The starting design was a 118-residue nanobody (VHH) directed at a DUF370 domain-containing protein from a Clostridiaceae bacterium.

Target sequence: MAMYVNIGADIVMSAKNIIGVFDLDLLSAESVQPTNLKLLKMYEDSGFLHIIGDKIPRMAVLTLTGVWLSPLSPETLRQRLEKS

Starting design: QVQLQESGGGLVQPGGSLRLSCIASGRLSGIRVIGWFRQVPGKERTFVSGIHLLIGLKYYVNSVKGRFTISRDRAKNTVYLQMNSLKPEDTAVYYCAAYDGERGEDYWGQGTQVTVSS

Predicted structure:
């Protein structure tokens, strides 16, 4: 049962809390919905943006309580979430 | 095809400040992130801070949060790293790096030495 998922560097969170996943390598202005971008910036401004590990982040995991920047690829996370 | 030029390194006492600059030139389309890495002799380069150029998110590793500030002057194609409250463990060669998300390629500057010592 994949109620929890590792999002990198042994950080595990409830899959239910994940609102969205952004590919930081492939983002374009057309691929970022304005509401999600606003929420990301709000989390950055309020100190709820967290970097996982010590490598360049490849994805952003948006949740109800903050945003986590991870060196894992979005494809890797999707595969972990789809194990059911 | 991207050129990166660092400047601003030097010798400073603990508690002091330095501002690093990274001027980017050449073909800059597709660059998603510009950031800073640092390397102590005999160890791997490690990420320090970066800025995502499209969405404006700023990234800091925990050891520098609150002390370092990354910023960008779009008109000058320059990224700055303001380093305050410097500690001896911040001593390293600092490299500017740019990541081209469309091509999957990294570009690196030549490095600038930062030394924090009494």
């Amino acid at each position: 049962m994949a109620m929890y998922v590792n999002i990198g560097a042994d950080i595990v969170m409830s899959a239910k809390n994940i609102i969205g996943v952004f590919d930081l390598d492939l983002l374009s202005a057309e691929s970022v919905q304005p509401t999600n971008l606003k929420l990301l910036k709000m989390y950055e401004d309020s100190g709820f943006l967290h970097i996982i590990g010590d490598k360049i982040p490849r994805m952003a995991v948006l949740t109800l309580t903050g945003v986590w920047l991870s060196p894992l690829s979005p494809e890797t996370l999707r595969q972990r979430l789809e194990k059911s | 095809q991207v050129q990166l030029q660092e400047s601003g390194g030097g010798l400073v006492q603990p508690g002091g400040s330095l501002r690093l600059s990274c001027i980017a030139s050449g073909r800059l389309s597709g660059i998603r992130v510009i950031g800073w890495f640092r390397q102590v002799p005999g160890k791997e380069r490690t990420f320090v801070s970066g800025i995502h150029l499209l969405i404006g998110l700023k990234y800091y590793v925990n050891s520098v949060k609150g002390r370092f500030t990354i910023s960008r002057d779009r008109a000058k194609n320059t990224v700055y790293l303001q380093m305050n409250s410097l500690k001896p463990e911040d001593t390293a060669v600092y490299y500017c790096a740019a990541y081209d998300g469309e091509r999957g390629e990294d570009y690196w500057g030549q490095g600038t030495q930062v030394t924090v010592s009494s």

All structures and binding outcomes described here came from computation rather than measurement. Residues were numbered sequentially along each chain, without an antibody numbering scheme.

The binder sat on the target mainly through CDR2. Its H52, L54 and I55 gathered around target L27, its L57 lay against target L40, E44 and L49, and its Y59 covered target I51, P57 and L69. Framework residues F37 and F47 met the target loop around I56. In CDR1, R32 hydrogen-bonded to the backbone of target L27, and in CDR3, Y99 hydrogen-bonded to target D25.

## Variant 1: position 32

The binder bearing R32->Y was predicted to underperform the starting design, the first incumbent. Arginine had bonded to the backbone of target L27, whereas the tyrosine variant could not be placed reliably. A rigid ring may have fitted poorly against this loop.

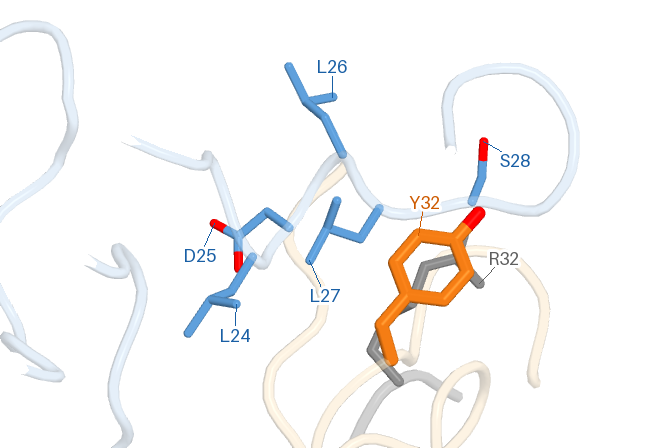
R32->Y near target L24 to S28, with the old side chain gray, the new one orange and target residues blue. Each close-up shows one of several predicted models, with close polar atoms joined by dashes; the text follows the consensus of the predictions, so the two can differ.

## Variant 2: positions 32, 56 and 99

For R32->L + G56->Y + Y99->K, the computed call was worse. The substitutions replaced side chains bonded to target L27 and D25 and added a ring where glycine had grazed target K41 and E44. No dependable pose emerged, and the loss could not be assigned to any one change.

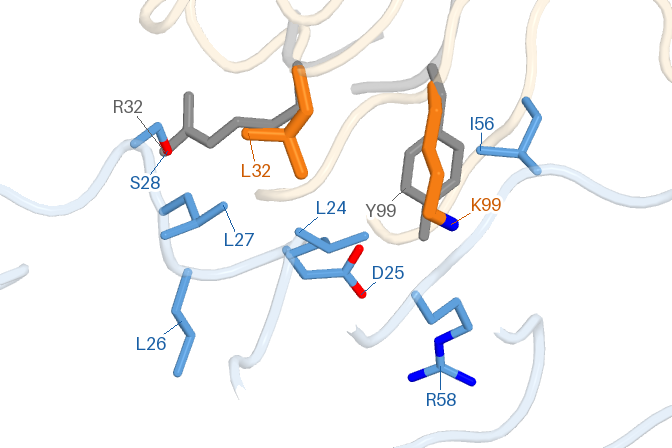
R32->L and Y99->K near target D25, L27, I56 and R58.

## Variant 3: positions 52, 99 and 101

The H52->Y + Y99->F + G101->Q variant was dropped as a weaker predicted binder. Binder H52 had hydrogen-bonded to the backbone of target L24, and phenylalanine lacked the hydroxyl that Y99 could offer target D25. Disturbed hydrogen bonding was a plausible cause, although the new placement was too uncertain to confirm it.

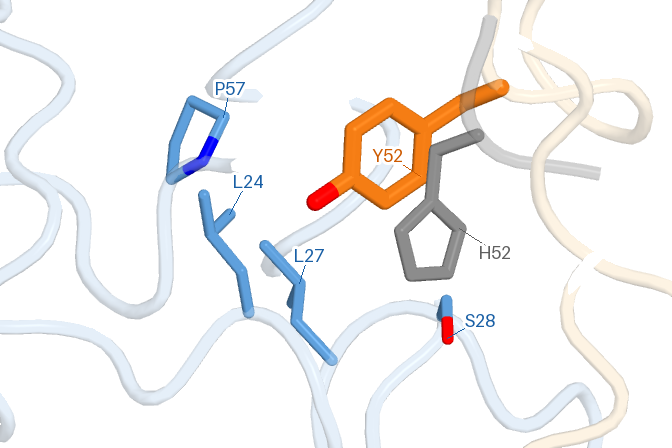
H52->Y beside target L24, L27, S28 and P57.

## Variant 4: positions 32 and 57

Introducing R32->K + L57->D lowered predicted binding and left no convincing pose. Lysine retained the charge of binder R32 with less reach toward target L27. Aspartate replaced a leucine lying against target L40, E44 and L49, where hydrophobic and acidic neighbours would probably disfavor a carboxylate.

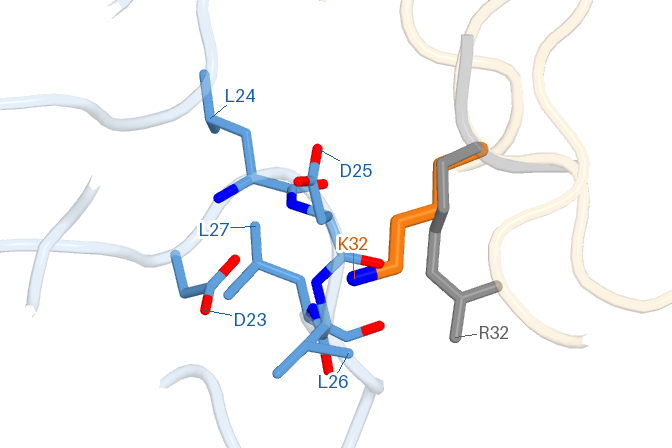
R32->K laid onto the earlier design's pose, beside target D23 to L27.

## Variant 5: position 56

When the binder took on G56->A, the result was essentially no change in predicted binding. Glycine had only brushed target K41 and E44, while alanine formed a backbone hydrogen bond to K41. The methyl group appeared tolerated, but the incumbent stayed.

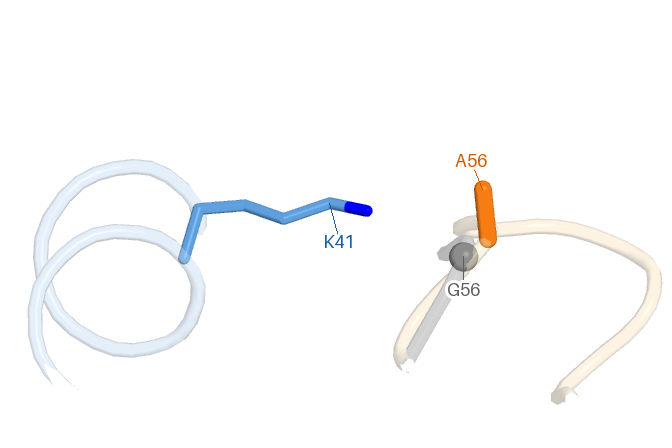
G56->A beside target K41.

## Variant 6: positions 57, 58 and 102

The binder bearing L57->V + K58->T + E102->K underperformed the incumbent in the predictions, and its placement was unresolved. Branching close to the backbone might have disturbed both the packing of binder L57 and the backbone bond from binder K58 to target E44. Binder E102 had scarcely met target D25.

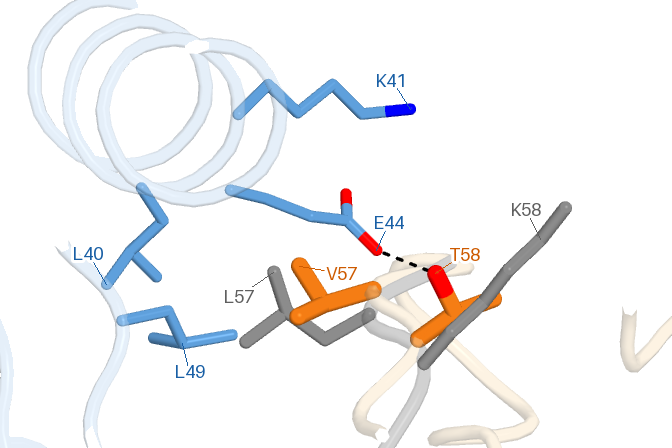
L57->V and K58->T near target L40, K41, E44 and L49.

## Variant 7: positions 54, 57 and 58

For L54->P + L57->D + K58->L, the computed verdict was worse, with no trustworthy pose. Proline could have constrained CDR2 where leucine had touched target L27 and S28. Aspartate again replaced the leucine facing target L40 and E44, though its effect was not isolated.

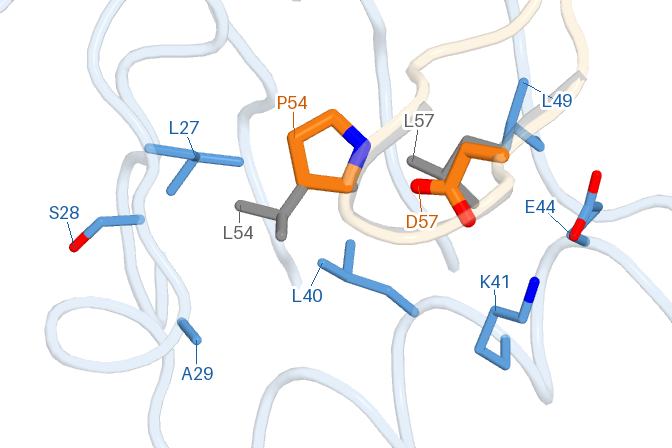
L57->D and L54->P laid onto the earlier design's pose, near target L27, S28, L40 and E44.

## Variant 8: positions 56, 59 and 99

The G56->S + Y59->R + Y99->R variant was discarded for poorer modelled binding. It could not be positioned with confidence. Arginine may have been ill suited to the nonpolar patch of target I51, P57 and L69 beneath binder Y59, but simultaneous changes near target K41 and D25 obscured the cause.

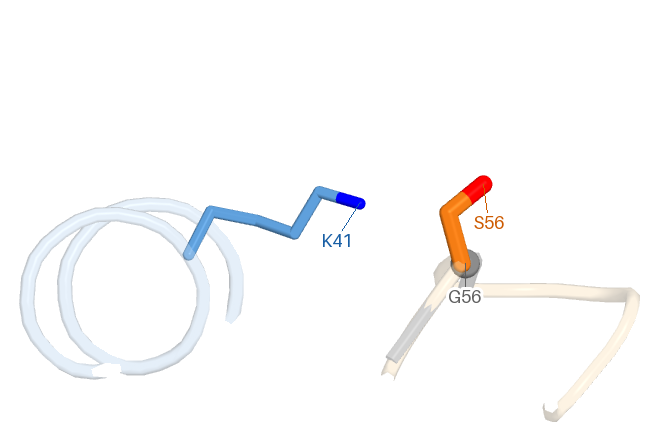
G56->S laid onto the earlier design's pose, beside target K41.

## Variant 9: positions 57 and 58

Introducing L57->Y + K58->R reduced expected binding and gave no reliable structure. Binder K58 had bonded to target E44 through its backbone, which arginine could also supply. Crowding of target L40 and L49 by the tyrosine therefore seemed the likelier explanation.

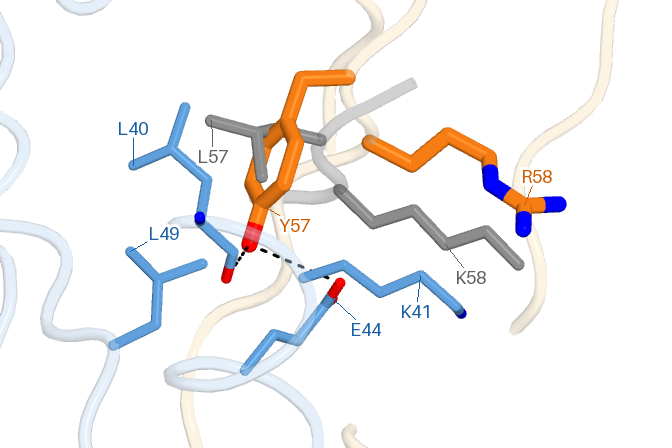
L57->Y and K58->R near target L40, K41, E44 and L49.

## Variant 10: position 99

When the binder took on Y99->R alone, the result was a large improvement in predicted binding, and this variant became the incumbent. The hydrogen bond to target D25 gave way to a salt bridge, and the long side chain also lay against target I56 and R58. Pairing with the carboxylate apparently outweighed both the nearby like charge of target R58 and reduced packing by binder F47 on target K55 to P57. The loss in variant 8 thus probably depended on its other substitutions.

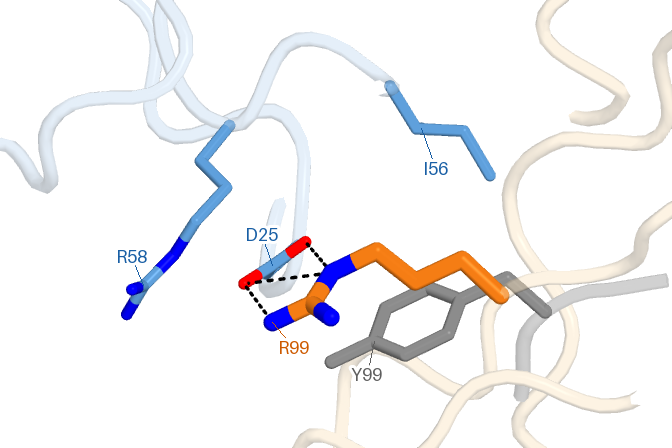
Y99->R with target D25, I56 and R58.

## Variant 11: positions 55, 99 and 101

The binder bearing I55->Y + R99->D + G101->R was predicted to fall far below the incumbent. Binder Y55 bonded to the backbone of target D23 and packed against L24, V32 and L37, leaving target L27. Binder D99 lost the salt bridge to target D25, although binder R101 and R32 now paired with that residue. Positive charge supplied from elsewhere seemed insufficient in this combination.

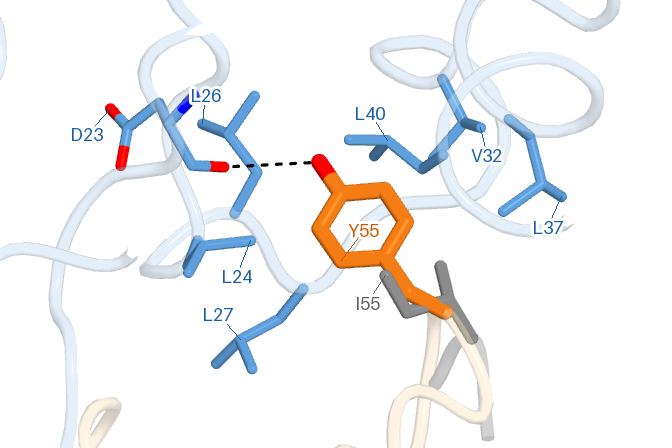
I55->Y among target D23, L24, L27, V32 and L37.

## Variant 12: position 99

For R99->Q, the computed call was worse. Glutamine hydrogen-bonded to target D25 and still touched I56, but could not form the salt bridge. This single substitution suggested that charge mattered here beyond hydrogen bonding alone.

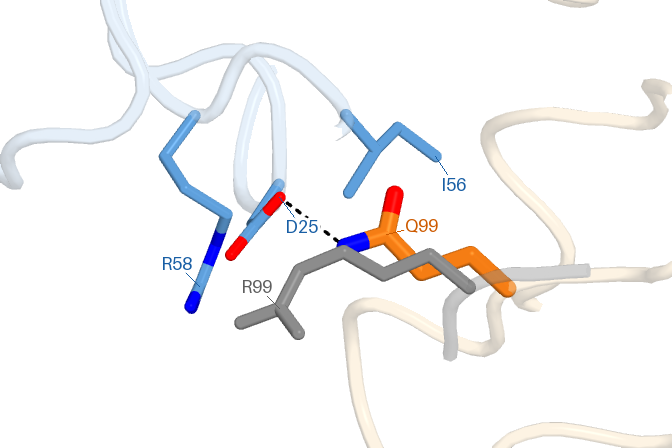
R99->Q with target D25, I56 and R58.

## Variant 13: positions 58 and 59

The K58->R + Y59->H variant brought neither gain nor loss in predicted binding and was not retained. Arginine preserved the backbone bond to target E44, and histidine covered target I51, P57 and L69 as tyrosine had. A smaller ring appeared sufficient for this patch.

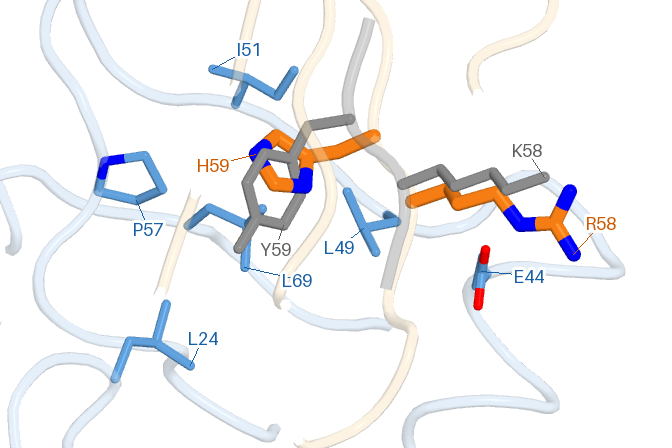
Y59->H and K58->R near target E44, I51, P57 and L69.

## Variant 14: position 54

Introducing L54->M left predicted binding intact and the incumbent in place. Methionine kept contact with target S28 but gave up L27, against which binder H52 gained packing. The leucine's particular shape seemed dispensable.

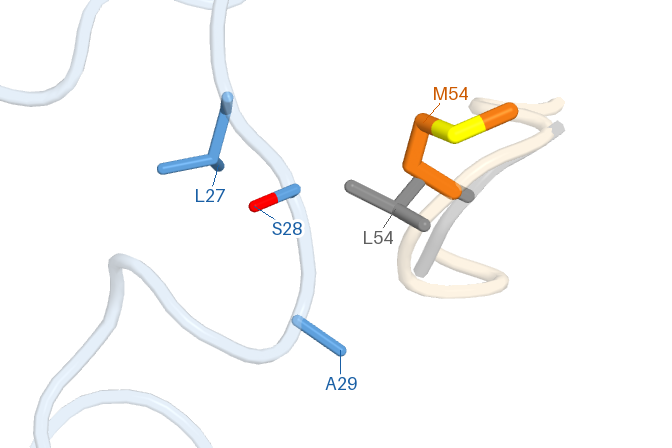
L54->M beside target L27, S28 and A29.

## Variant 15: positions 54 and 102

When the binder took on L54->G + E102->A, modelled binding was about unchanged, and the pair was set aside. Glycine exchanged packing on target L27 and S28 for a hydrogen bond between its backbone and that of target A29. Binder I55 picked up target S28, perhaps compensating, while binder A102 stayed peripheral.

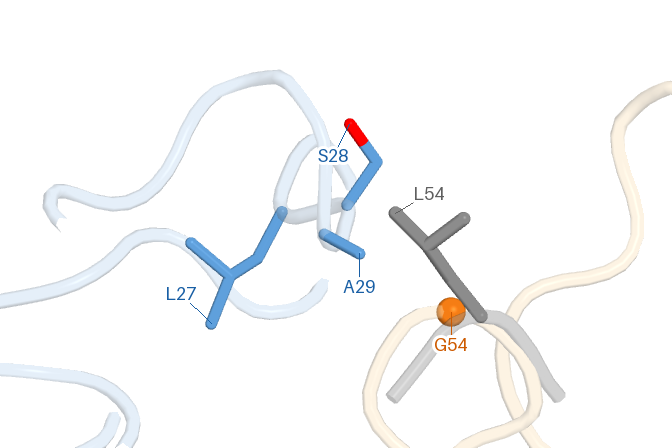
L54->G beside target L27, S28 and A29.

## Variant 16: position 101

The binder bearing G101->T was predicted to underperform the incumbent by a wide margin. Threonine pressed against target D25, which glycine had only skirted, and binder R32 lost its bond to target L27. A side chain here may have crowded D25 or restricted the CDR3 backbone, but the contacts did not explain so large a loss.

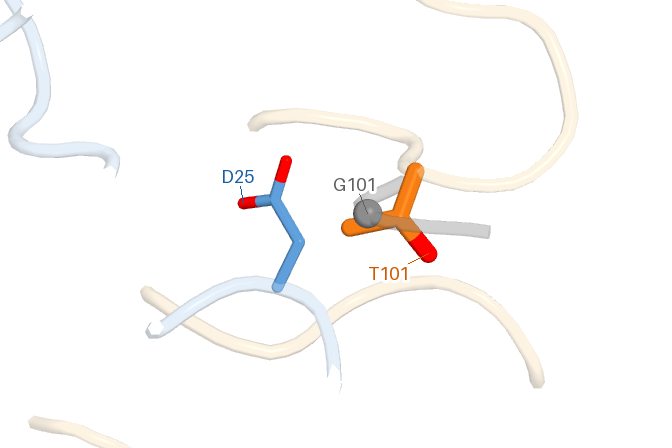
G101->T beside target D25.

## Variant 17: positions 54 and 106

For L54->G + D106->I, the computed call was better, and both substitutions entered the incumbent. Glycine now merely grazed target S28 and A29, and binder R32 moved its hydrogen bond from the backbone of target L27 to that of D25. Isoleucine, like the aspartate before it, hardly reached target I56. Comparison with variant 15 hinted at a role for position 106, but neither substitution was tested alone, and the contacts offered no clear explanation.

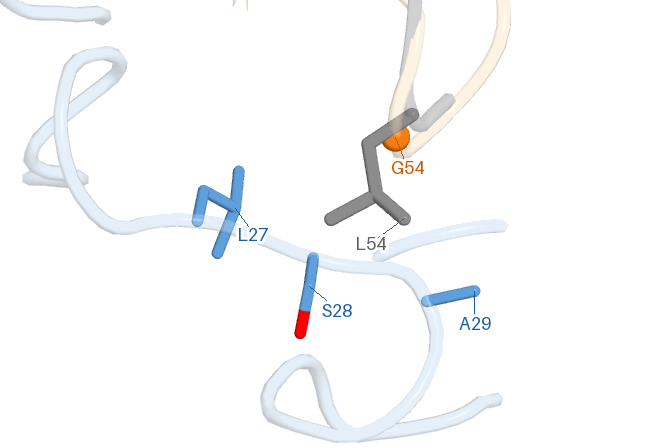
L54->G near target L27, S28 and A29.

## Variant 18: positions 32, 55 and 99

The R32->V + I55->V + R99->K variant was kept as the new incumbent, with stronger predicted binding. Binder V32 touched target D25 without arginine's hydrogen bond, and binder V55 preserved packing on target L27, S28 and L37. Lysine retained the salt bridge to target D25 and contact with I56, but no longer sat close to target R58. Reduced repulsion may have helped, although the gain belonged to the three substitutions together.

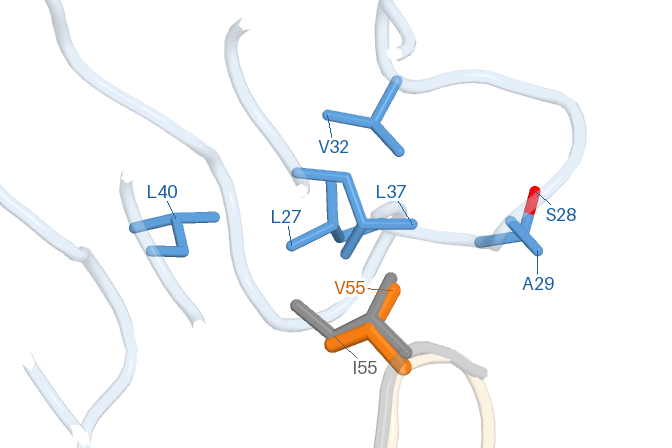
I55->V among target L27, S28, V32 and L37.

## Variant 19: position 52

Introducing H52->Y sharply lowered predicted binding. Histidine had nestled against target L24 and L27 while hydrogen-bonding to the L24 backbone, and with tyrosine no credible pose remained. The longer side chain probably could not reproduce that geometry, which may also have contributed to the loss in variant 3.

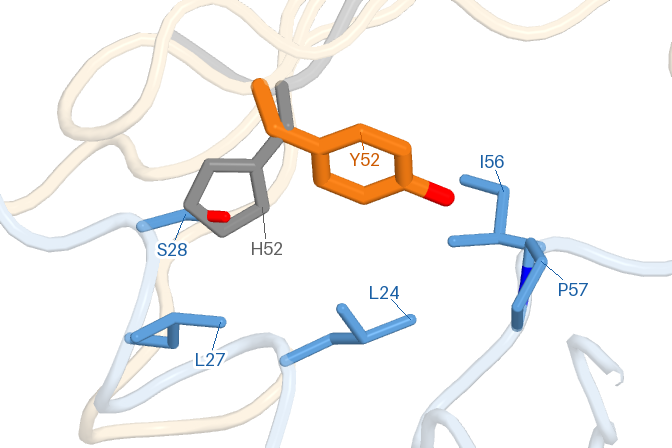
H52->Y among target L24, L27, S28, I56 and P57.

## The final design and the target's preferences

The best design overall was variant 18, which differed from the start by R32->V + L54->G + I55->V + Y99->K + D106->I. It was predicted to bind far better than the starting design, and its interface was modelled with confidence.

Final design: QVQLQESGGGLVQPGGSLRLSCIASGRLSGIVVIGWFRQVPGKERTFVSGIHLGVGLKYYVNSVKGRFTISRDRAKNTVYLQMNSLKPEDTAVYYCAAKDGERGEIYWGQGTQVTVSS

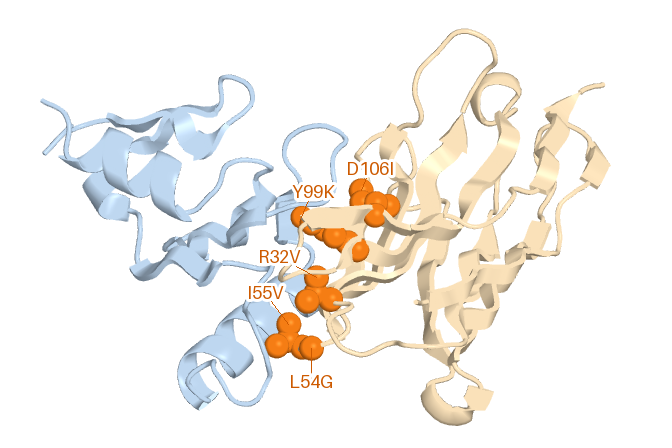
The whole final complex, with the target pale blue, the binder pale orange and side chains differing from the start as orange spheres.

The predictions favored a long, positively charged side chain at binder position 99, paired with target D25 and lying against I56. Arginine surpassed both tyrosine and glutamine there, and lysine filled the role in the final design. They also favored histidine at binder position 52, bonded to the backbone of target L24, and glycine at binder position 101.

Around these positions, the favored designs relied on moderately sized side chains. Binder position 55 carried valine or isoleucine against target L27 and L37, position 57 a leucine against target L40 and E44, and position 59 a ring over target P57 and L69. Binder V33, F37 and F47 packed around target I56, while the backbones of binder F47 and K58 bonded to target D54 and E44, respectively. Binder position 54 could do without a side chain, and valine sufficed at position 32 in the final combination.

The clearest things to avoid, by prediction, were tyrosine at binder position 52 or 32, threonine at 101 and loss of the positive charge at 99. Replacing binder L57 or placing arginine at 59 also appeared unfavorable, although that evidence came only from combined substitutions.